Editing a minibinder against Bacillus dUTP diphosphatase

Target sequence: MQKRRSPREVILEEYVDGFHFILSLGLYIEYDRYIDEIKNHYRSNSHNYRYSSLTKQFIMIYDAALNFAIRDALYKKLFTLYLCLGDMLGFTHAEIGQAYMKKNEVNHQRQDFS

Starting binder sequence: MSKLDVDEMFELPKELNPEIRKEIKSGSPPEHKSPKDVLIAALKAIEKLEKDFVENVLSGKFKPN

Folding the sequences together gives this model.
Amino acid sequence: MQKRRSPREVILEEYVDGFHFILSLGLYIEYDRYIDEIKNHYRSNSHNYRYSSLTKQFIMIYDAALNFAIRDALYKKLFTLYLCLGDMLGFTHAEIGQAYMKKNEVNHQRQDFS
Amino acid sequence: MSKLDVDEMFELPKELNPEIRKEIKSGSPPEHKSPKDVLIAALKAIEKLEKDFVENVLSGKFKPN
Repeated sequence: MQKRRSPREVILEEYVDGFHFILSLGLYIEYDRYIDEIKNHYRSNSHNYRYSSLTKQFIMIYDAALNFAIRDALYKKLFTLYLCLGDMLGFTHAEIGQAYMKKNEVNHQRQDFS
Repeated sequence: MSKLDVDEMFELPKELNPEIRKEIKSGSPPEHKSPKDVLIAALKAIEKLEKDFVENVLSGKFKPN
């Protein structure tokens, strides 16, 4: 038995997978040049982008992602919605950050060969 | 106040920037590294997250309170 992950650990890992792609999208618009604006948008708008149910939150994330393909100016909205999703799933920012860093370390490890 | 947690989250991309930036600038990853391909991958990852979360709630393994 290699390793057993709780349902919470599985969900956190999958959230971090999605977060990785959200950050990768940000690199195409060079979001590191606008990082303070993105941070301020989250701090100022998180209440407005936290919806009444997780189902609605997912719908709004899909909507923002699709509209981002048309208007990259919407990246701040997508980023904020996704962080709010993490809060709604019960994850702290510290947990997310640690899981993200851990996943990068695992990605550098060799996998078993058959 | 947990301002440090938010700031720490925003600094994570910096630690990955060289690797991701290098991959983008290489100009020819083996496949599908366009912004559109990354967006499609993001949507698939988010869909998987939603599906697995709903399944765990319905099976009683995850209580949303």

The target was a Bacillus dUTP diphosphatase, possibly one domain of it, and the site was largely helical. The 65-residue binder laid its first helix against target residues including F19, I35, F79 and I96, and its second along F21, L25, F58 and Y62. Charged target residues, among them E14, K39 and R43, supplied salt bridges. All structures and binding outcomes here were predicted by computation, and none was measured.

The starting design served as the current lead. The first variant combined L39V and I46L in helix 2, where L39 touched target L25, A65 and A69, and I46 touched target F58, I61, Y62 and Y82. It scored level with the lead and was not kept. V39 lost target A69 and L46 lost target F58, but both held their other contacts, suggesting some latitude in hydrophobic shape.

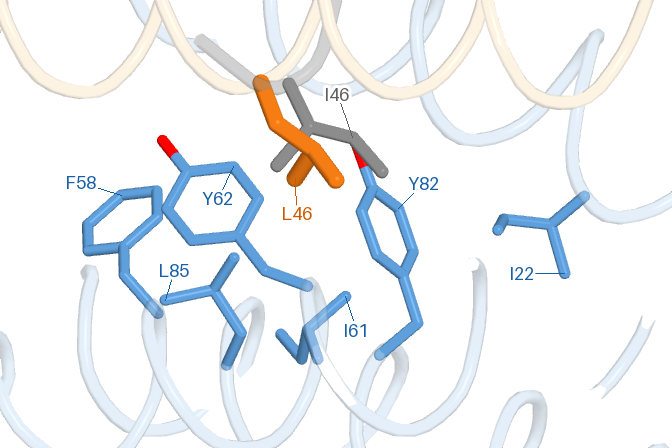
I46L is shown near target F58, I61, Y62 and Y82, with the old side chain gray, the new one orange and target residues blue. Only one of the repeated predictions is pictured each time, with dashes for its possible hydrogen bonds; the text counts only contacts that most of the models share.

K48H and F53D came together. K48 had formed a salt bridge with target E14, while F53 lay against target I11, L54 and L89. The pair was expected to reduce affinity and was dropped. No reliable pose emerged. Either losing the salt bridge or putting a carboxylate into a hydrophobic patch could have been responsible.

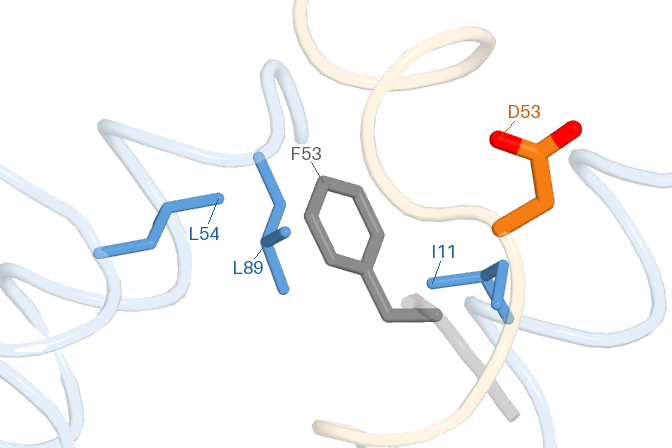
F53D is shown with target I11, L54 and L89.

A41S added a hydroxyl to a helix 2 alanine resting on target F21. Predicted affinity was about the same, and alanine stayed. Serine met the same ring, probably because it is nearly as small.

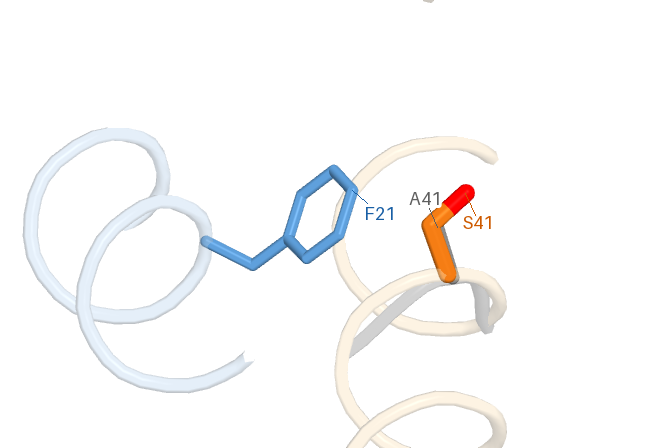
A41S is shown beside target F21.

In helix 1, M9E replaced a methionine that contacted target F19, H93 and I96. The variant scored on a par with the current lead and was set aside. Glutamate only grazed target H93, and the pose shifted, bringing binder F10 onto target L83 and H93 and binder L12 onto target F19. These neighbours may have made up for the missing methionine.

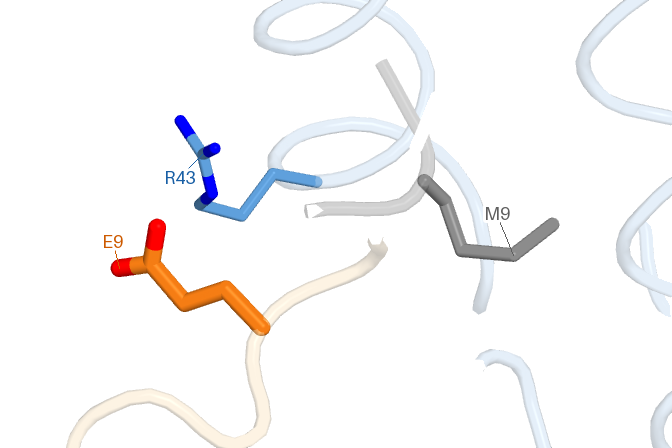
M9E is shown with target R43, the old binder laid onto the new pose.

D52A removed a helix 2 carboxylate that sat against the like-charged target E14. No change in affinity was expected, so the lead stood. Alanine made only glancing contact with target I11 and E14. Any relief of repulsion may have been offset by lost packing, including that of binder F53 on target I11.

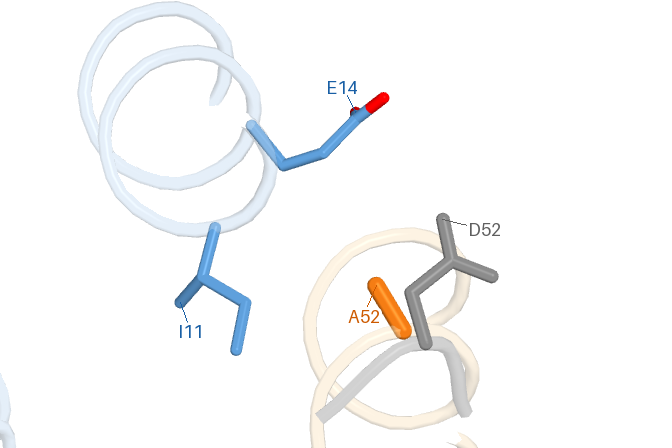
D52A is shown with target I11 and E14.

A42H put an imidazole in place of another helix 2 methyl group touching target F21. This variant scored below the current lead and was discarded. It could not be placed on the target with confidence, and a likely reason is that there was too little room for a bulky polar ring.

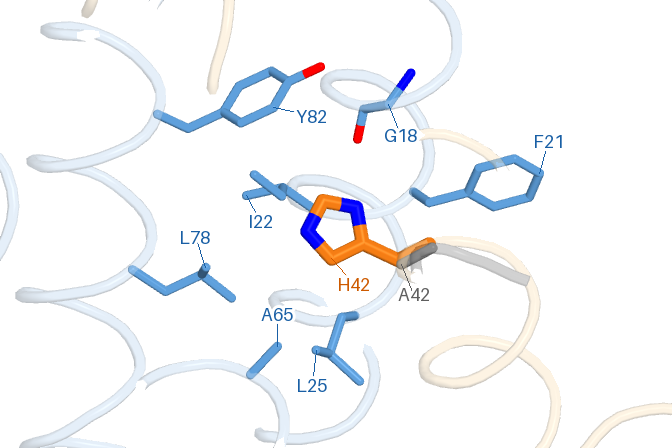
A42H is shown among target G18, F21, I22, L25 and Y82.

S34V changed a loop serine just before helix 2 that brushed target Y28. It scored alongside the lead and was not adopted. Valine reached target F68, but binder V38 and L39 both lost target L25, so one contact seems to have been traded for others.

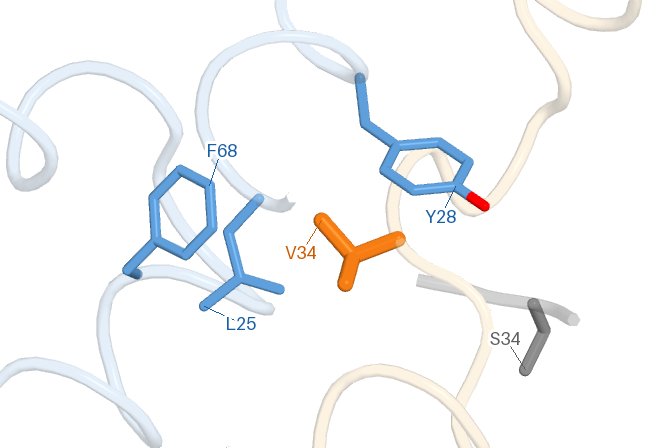
S34V is shown with target L25, Y28 and F68, the old binder laid onto the new pose.

E50F replaced a helix 2 glutamate that leaned on target F58 and hydrogen-bonded to target Y62. Expected affinity held steady, and glutamate was retained. The phenyl ring contacted target T55 and F58, and this packing perhaps balanced the loss of the side-chain hydrogen bond.

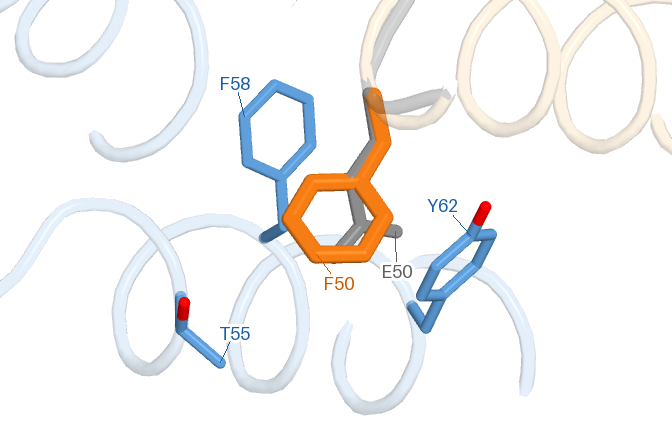
E50F is shown with target T55, F58 and Y62.

L39K and I46R returned to the leucine facing target L25, A65 and A69 and the isoleucine facing target F58, I61, Y62 and Y82. The variant scored far below the current lead and was rejected. Its binding pose was uncertain. Since valine and leucine had been tolerated here, the cost of burying charge was a plausible cause, though neither edit was tested alone.

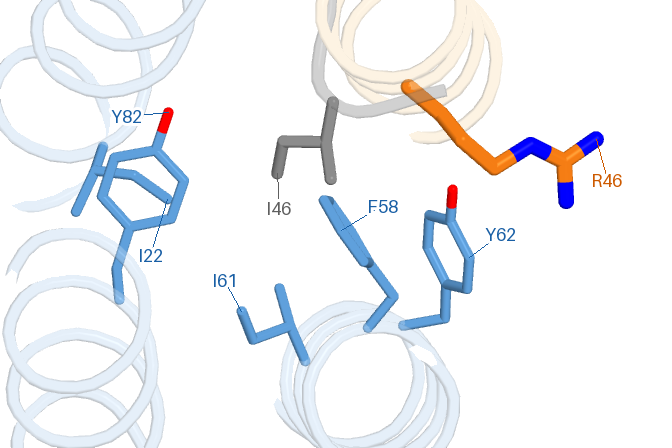
I46R is shown with target F58, I61, Y62 and Y82, the variant laid onto the earlier design's pose.

S34N and P35V altered the junction between the loop and helix 2, where S34 skimmed target Y28 and P35 rested on it. Together they scored above the starting design, and this variant became the current lead. Both new side chains lay against target Y28, although helix 1 lost some contacts, including the salt bridge from binder D7 to target K39. A closer fit around the tyrosine or a less constrained backbone may have helped, but the credit could not be divided between the edits.

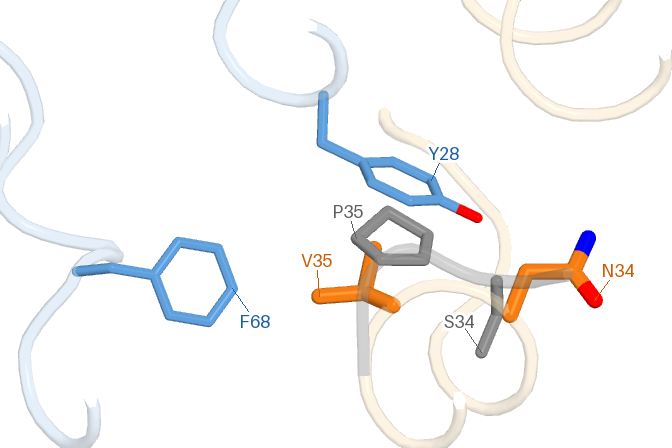
P35V and S34N are shown with target Y28 and F68.

On that background, P13V replaced a proline within helix 1 that now touched target H20, L23, S24 and L27. The edit was expected to enhance affinity and was carried forward. In a shifted pose, valine contacted target F19, L23, Y31 and I35, and binder D7 formed salt bridges with target K39 and R43. Proline lacks the amide hydrogen needed for a helical hydrogen bond, so valine may have allowed a more regular helix that seated better.

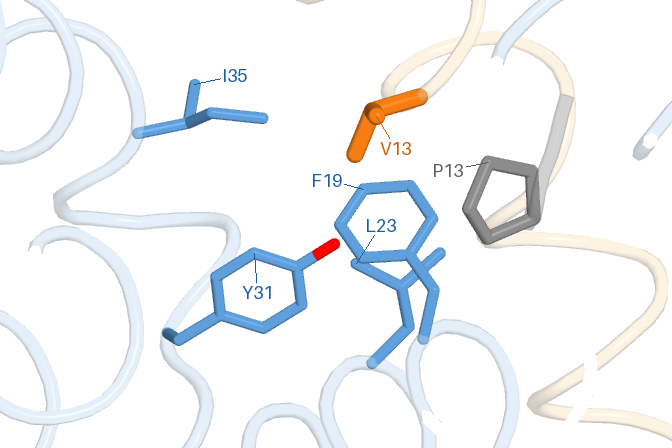
P13V is shown with target F19, L23, Y31 and I35, the old binder laid onto the new pose.

L49F enlarged a helix 2 leucine surrounded by target I11, E14, Y15, F58 and L89. It scored below the current lead, so leucine remained. Phenylalanine kept those neighbours and added target L85, while binder K48 lost its packing against target E14. The rigid ring may have crowded a pocket better suited to leucine.

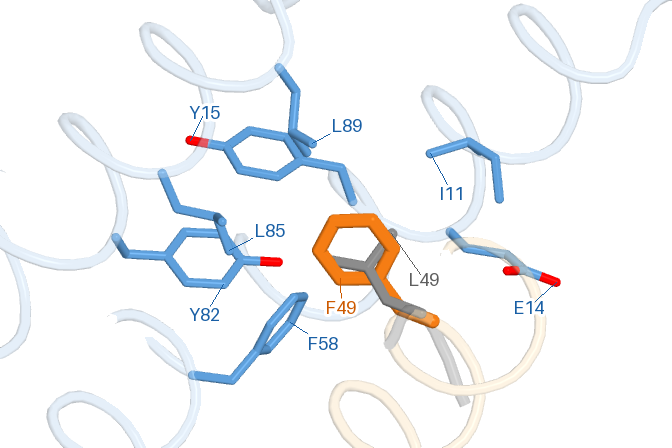
L49F is shown among target I11, E14, Y15, F58, L85 and L89.

D52Y revisited the aspartate next to target E14. The edit was expected to reduce affinity and was left behind. Tyrosine lay on target V10 instead, while binder F53 lost target I11 and binder V13 lost target Y31, though other contacts appeared. Alanine had removed the same charge without penalty in the starting design, which pointed to the ring's bulk as the likelier problem.

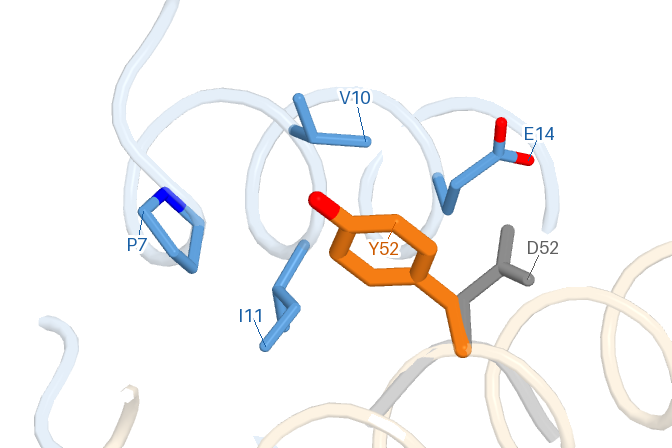
D52Y is shown with target P7, V10, I11 and E14.

V6I and K61Y edited opposite ends of the binder. V6 in helix 1 touched target K39 and Y42, and K61 in the tail touched target P7. The result was a tie with the current lead, which stayed. Isoleucine kept target Y42 and exchanged K39 for H93, while tyrosine remained on target P7, apparently amounting to equivalent packing.

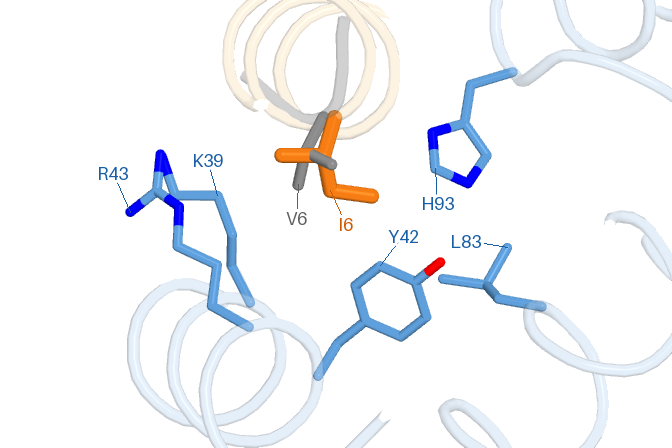
V6I is shown with target K39, Y42 and H93.

E19I changed a helix 1 glutamate that had no consistent partner on the target. This variant scored above the current lead and took its place. Isoleucine settled against target M101, which binder L12 gave up while gaining target I96. Binder F10 gained target Y42, and binder V13 left target F19 and L23 and reached F79. A nonpolar side chain against the methionine probably extended the helix's hydrophobic face, though the rearrangement may also have contributed.

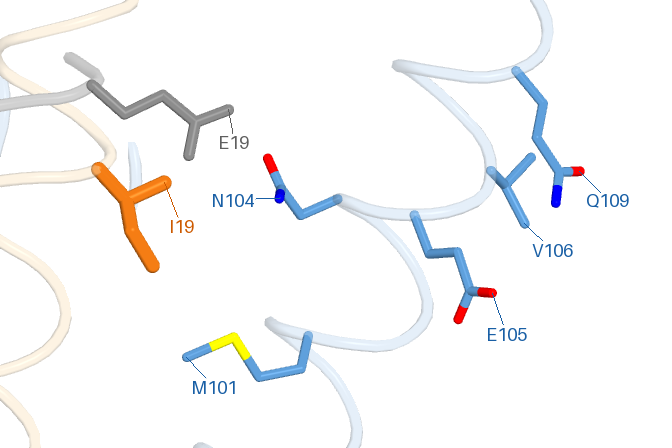
E19I is shown with target M101, N104 and E105.

L4M was paired with E47S. L4, in the N-terminal loop, contacted target D87, T92 and H93 and made a backbone hydrogen bond to D87, while E47 in helix 2 scarcely reached target Y62. Predicted affinity was essentially unchanged, and neither edit was kept. Methionine lay against target L83, G86 and D87, and serine stayed at the fringe of target Y62. The hydrogen bond survived, as might be expected of one made through the backbone.

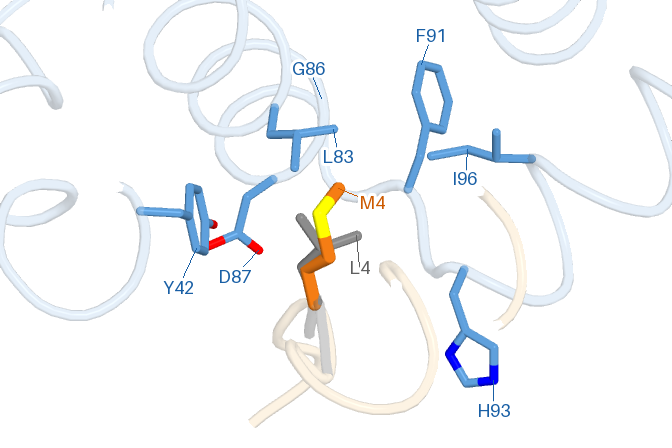
L4M is shown with target L83, G86, D87 and H93.

E8D shortened an acidic helix 1 side chain lying against target H93. It scored even with the current lead and was not taken up. Aspartate preserved both the charge and the contact, so the extra methylene seemed dispensable.

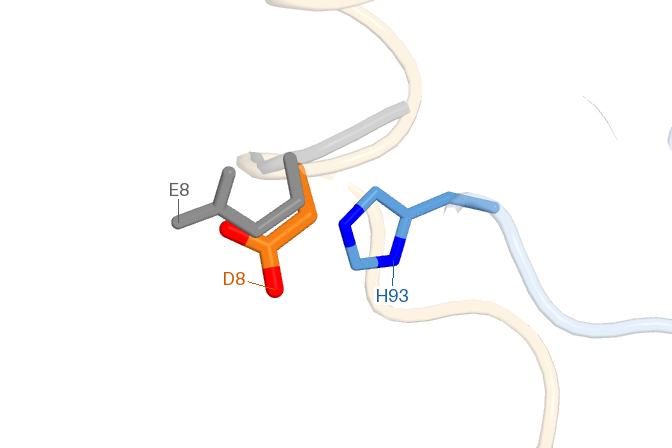
E8D is shown beside target H93.

K48L replaced the lysine that both packed against target E14 and paired with its charge. The edit was expected neither to enhance nor to reduce affinity, and lysine stayed. Leucine kept the packing without the salt bridge. This suggested that the charge pair mattered little and made F53D the stronger suspect in the earlier double edit, although histidine at position 48 was never tested alone.

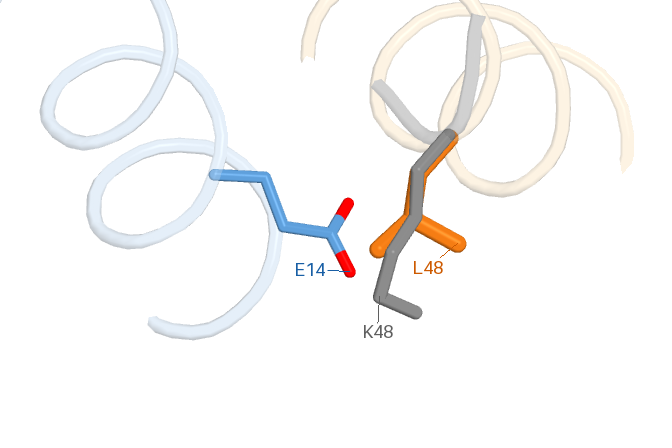
K48L is shown beside target E14.

L12I moved the branch point of a helix 1 side chain touching target I96 and G97. The variant scored about the same as the current lead and did not replace it. Isoleucine contacted target G97 and M101, while binder V13 regained target F19 and L23 and binder M9 lost target F19. The gains and losses appeared to cancel.

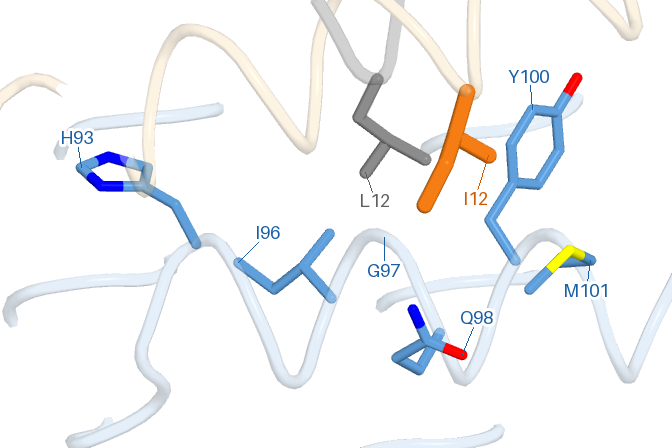
L12I is shown with target I96, G97, Y100 and M101.

The best design overall carried P13V, E19I, S34N and P35V. It scored far above the starting design, and its interface was predicted with confidence.

Final binder sequence: MSKLDVDEMFELVKELNPIIRKEIKSGSPPEHKNVKDVLIAALKAIEKLEKDFVENVLSGKFKPN

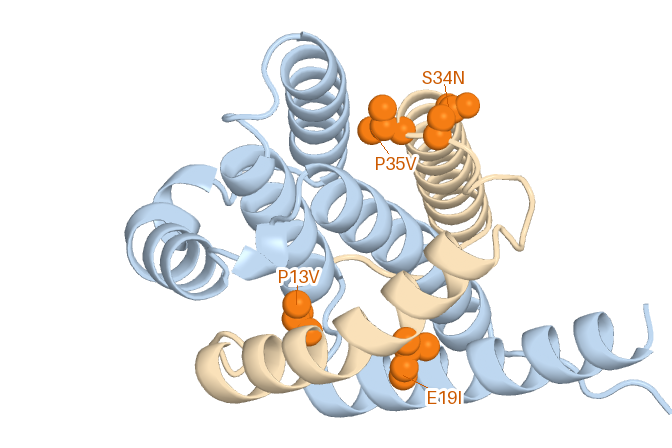
The whole final complex is shown with the target pale blue, the binder pale orange and the side chains that differ from the start as orange spheres.

For this target, the predictions favored two helices with largely nonpolar binding faces. On helix 1, that meant valine over proline at position 13, facing target Y31 and F79, and isoleucine over glutamate at 19, facing target M101. Binder F10, L16 and I20 packed broadly and D7 paired with target K39 and R43, though none of these was edited. At the start of helix 2, N34 and V35 were favored as a pair, near target Y28.

Along helix 2, the predictions favored small residues at 41 and 42 against target F21, aliphatic residues at 39 and 46 against target L25, A65, I61 and Y62, leucine at 49 beside target Y15 and F58, and probably a hydrophobic residue at 53 against target L54 and L89. Charge around target E14 seemed to matter less than fit, since removing either the salt bridge or the like-charge contact left predicted affinity about the same. The changes to avoid were positive charges at 39 and 46 together, the K48H and F53D pair, and the larger rings tried at 42, 49 and 52.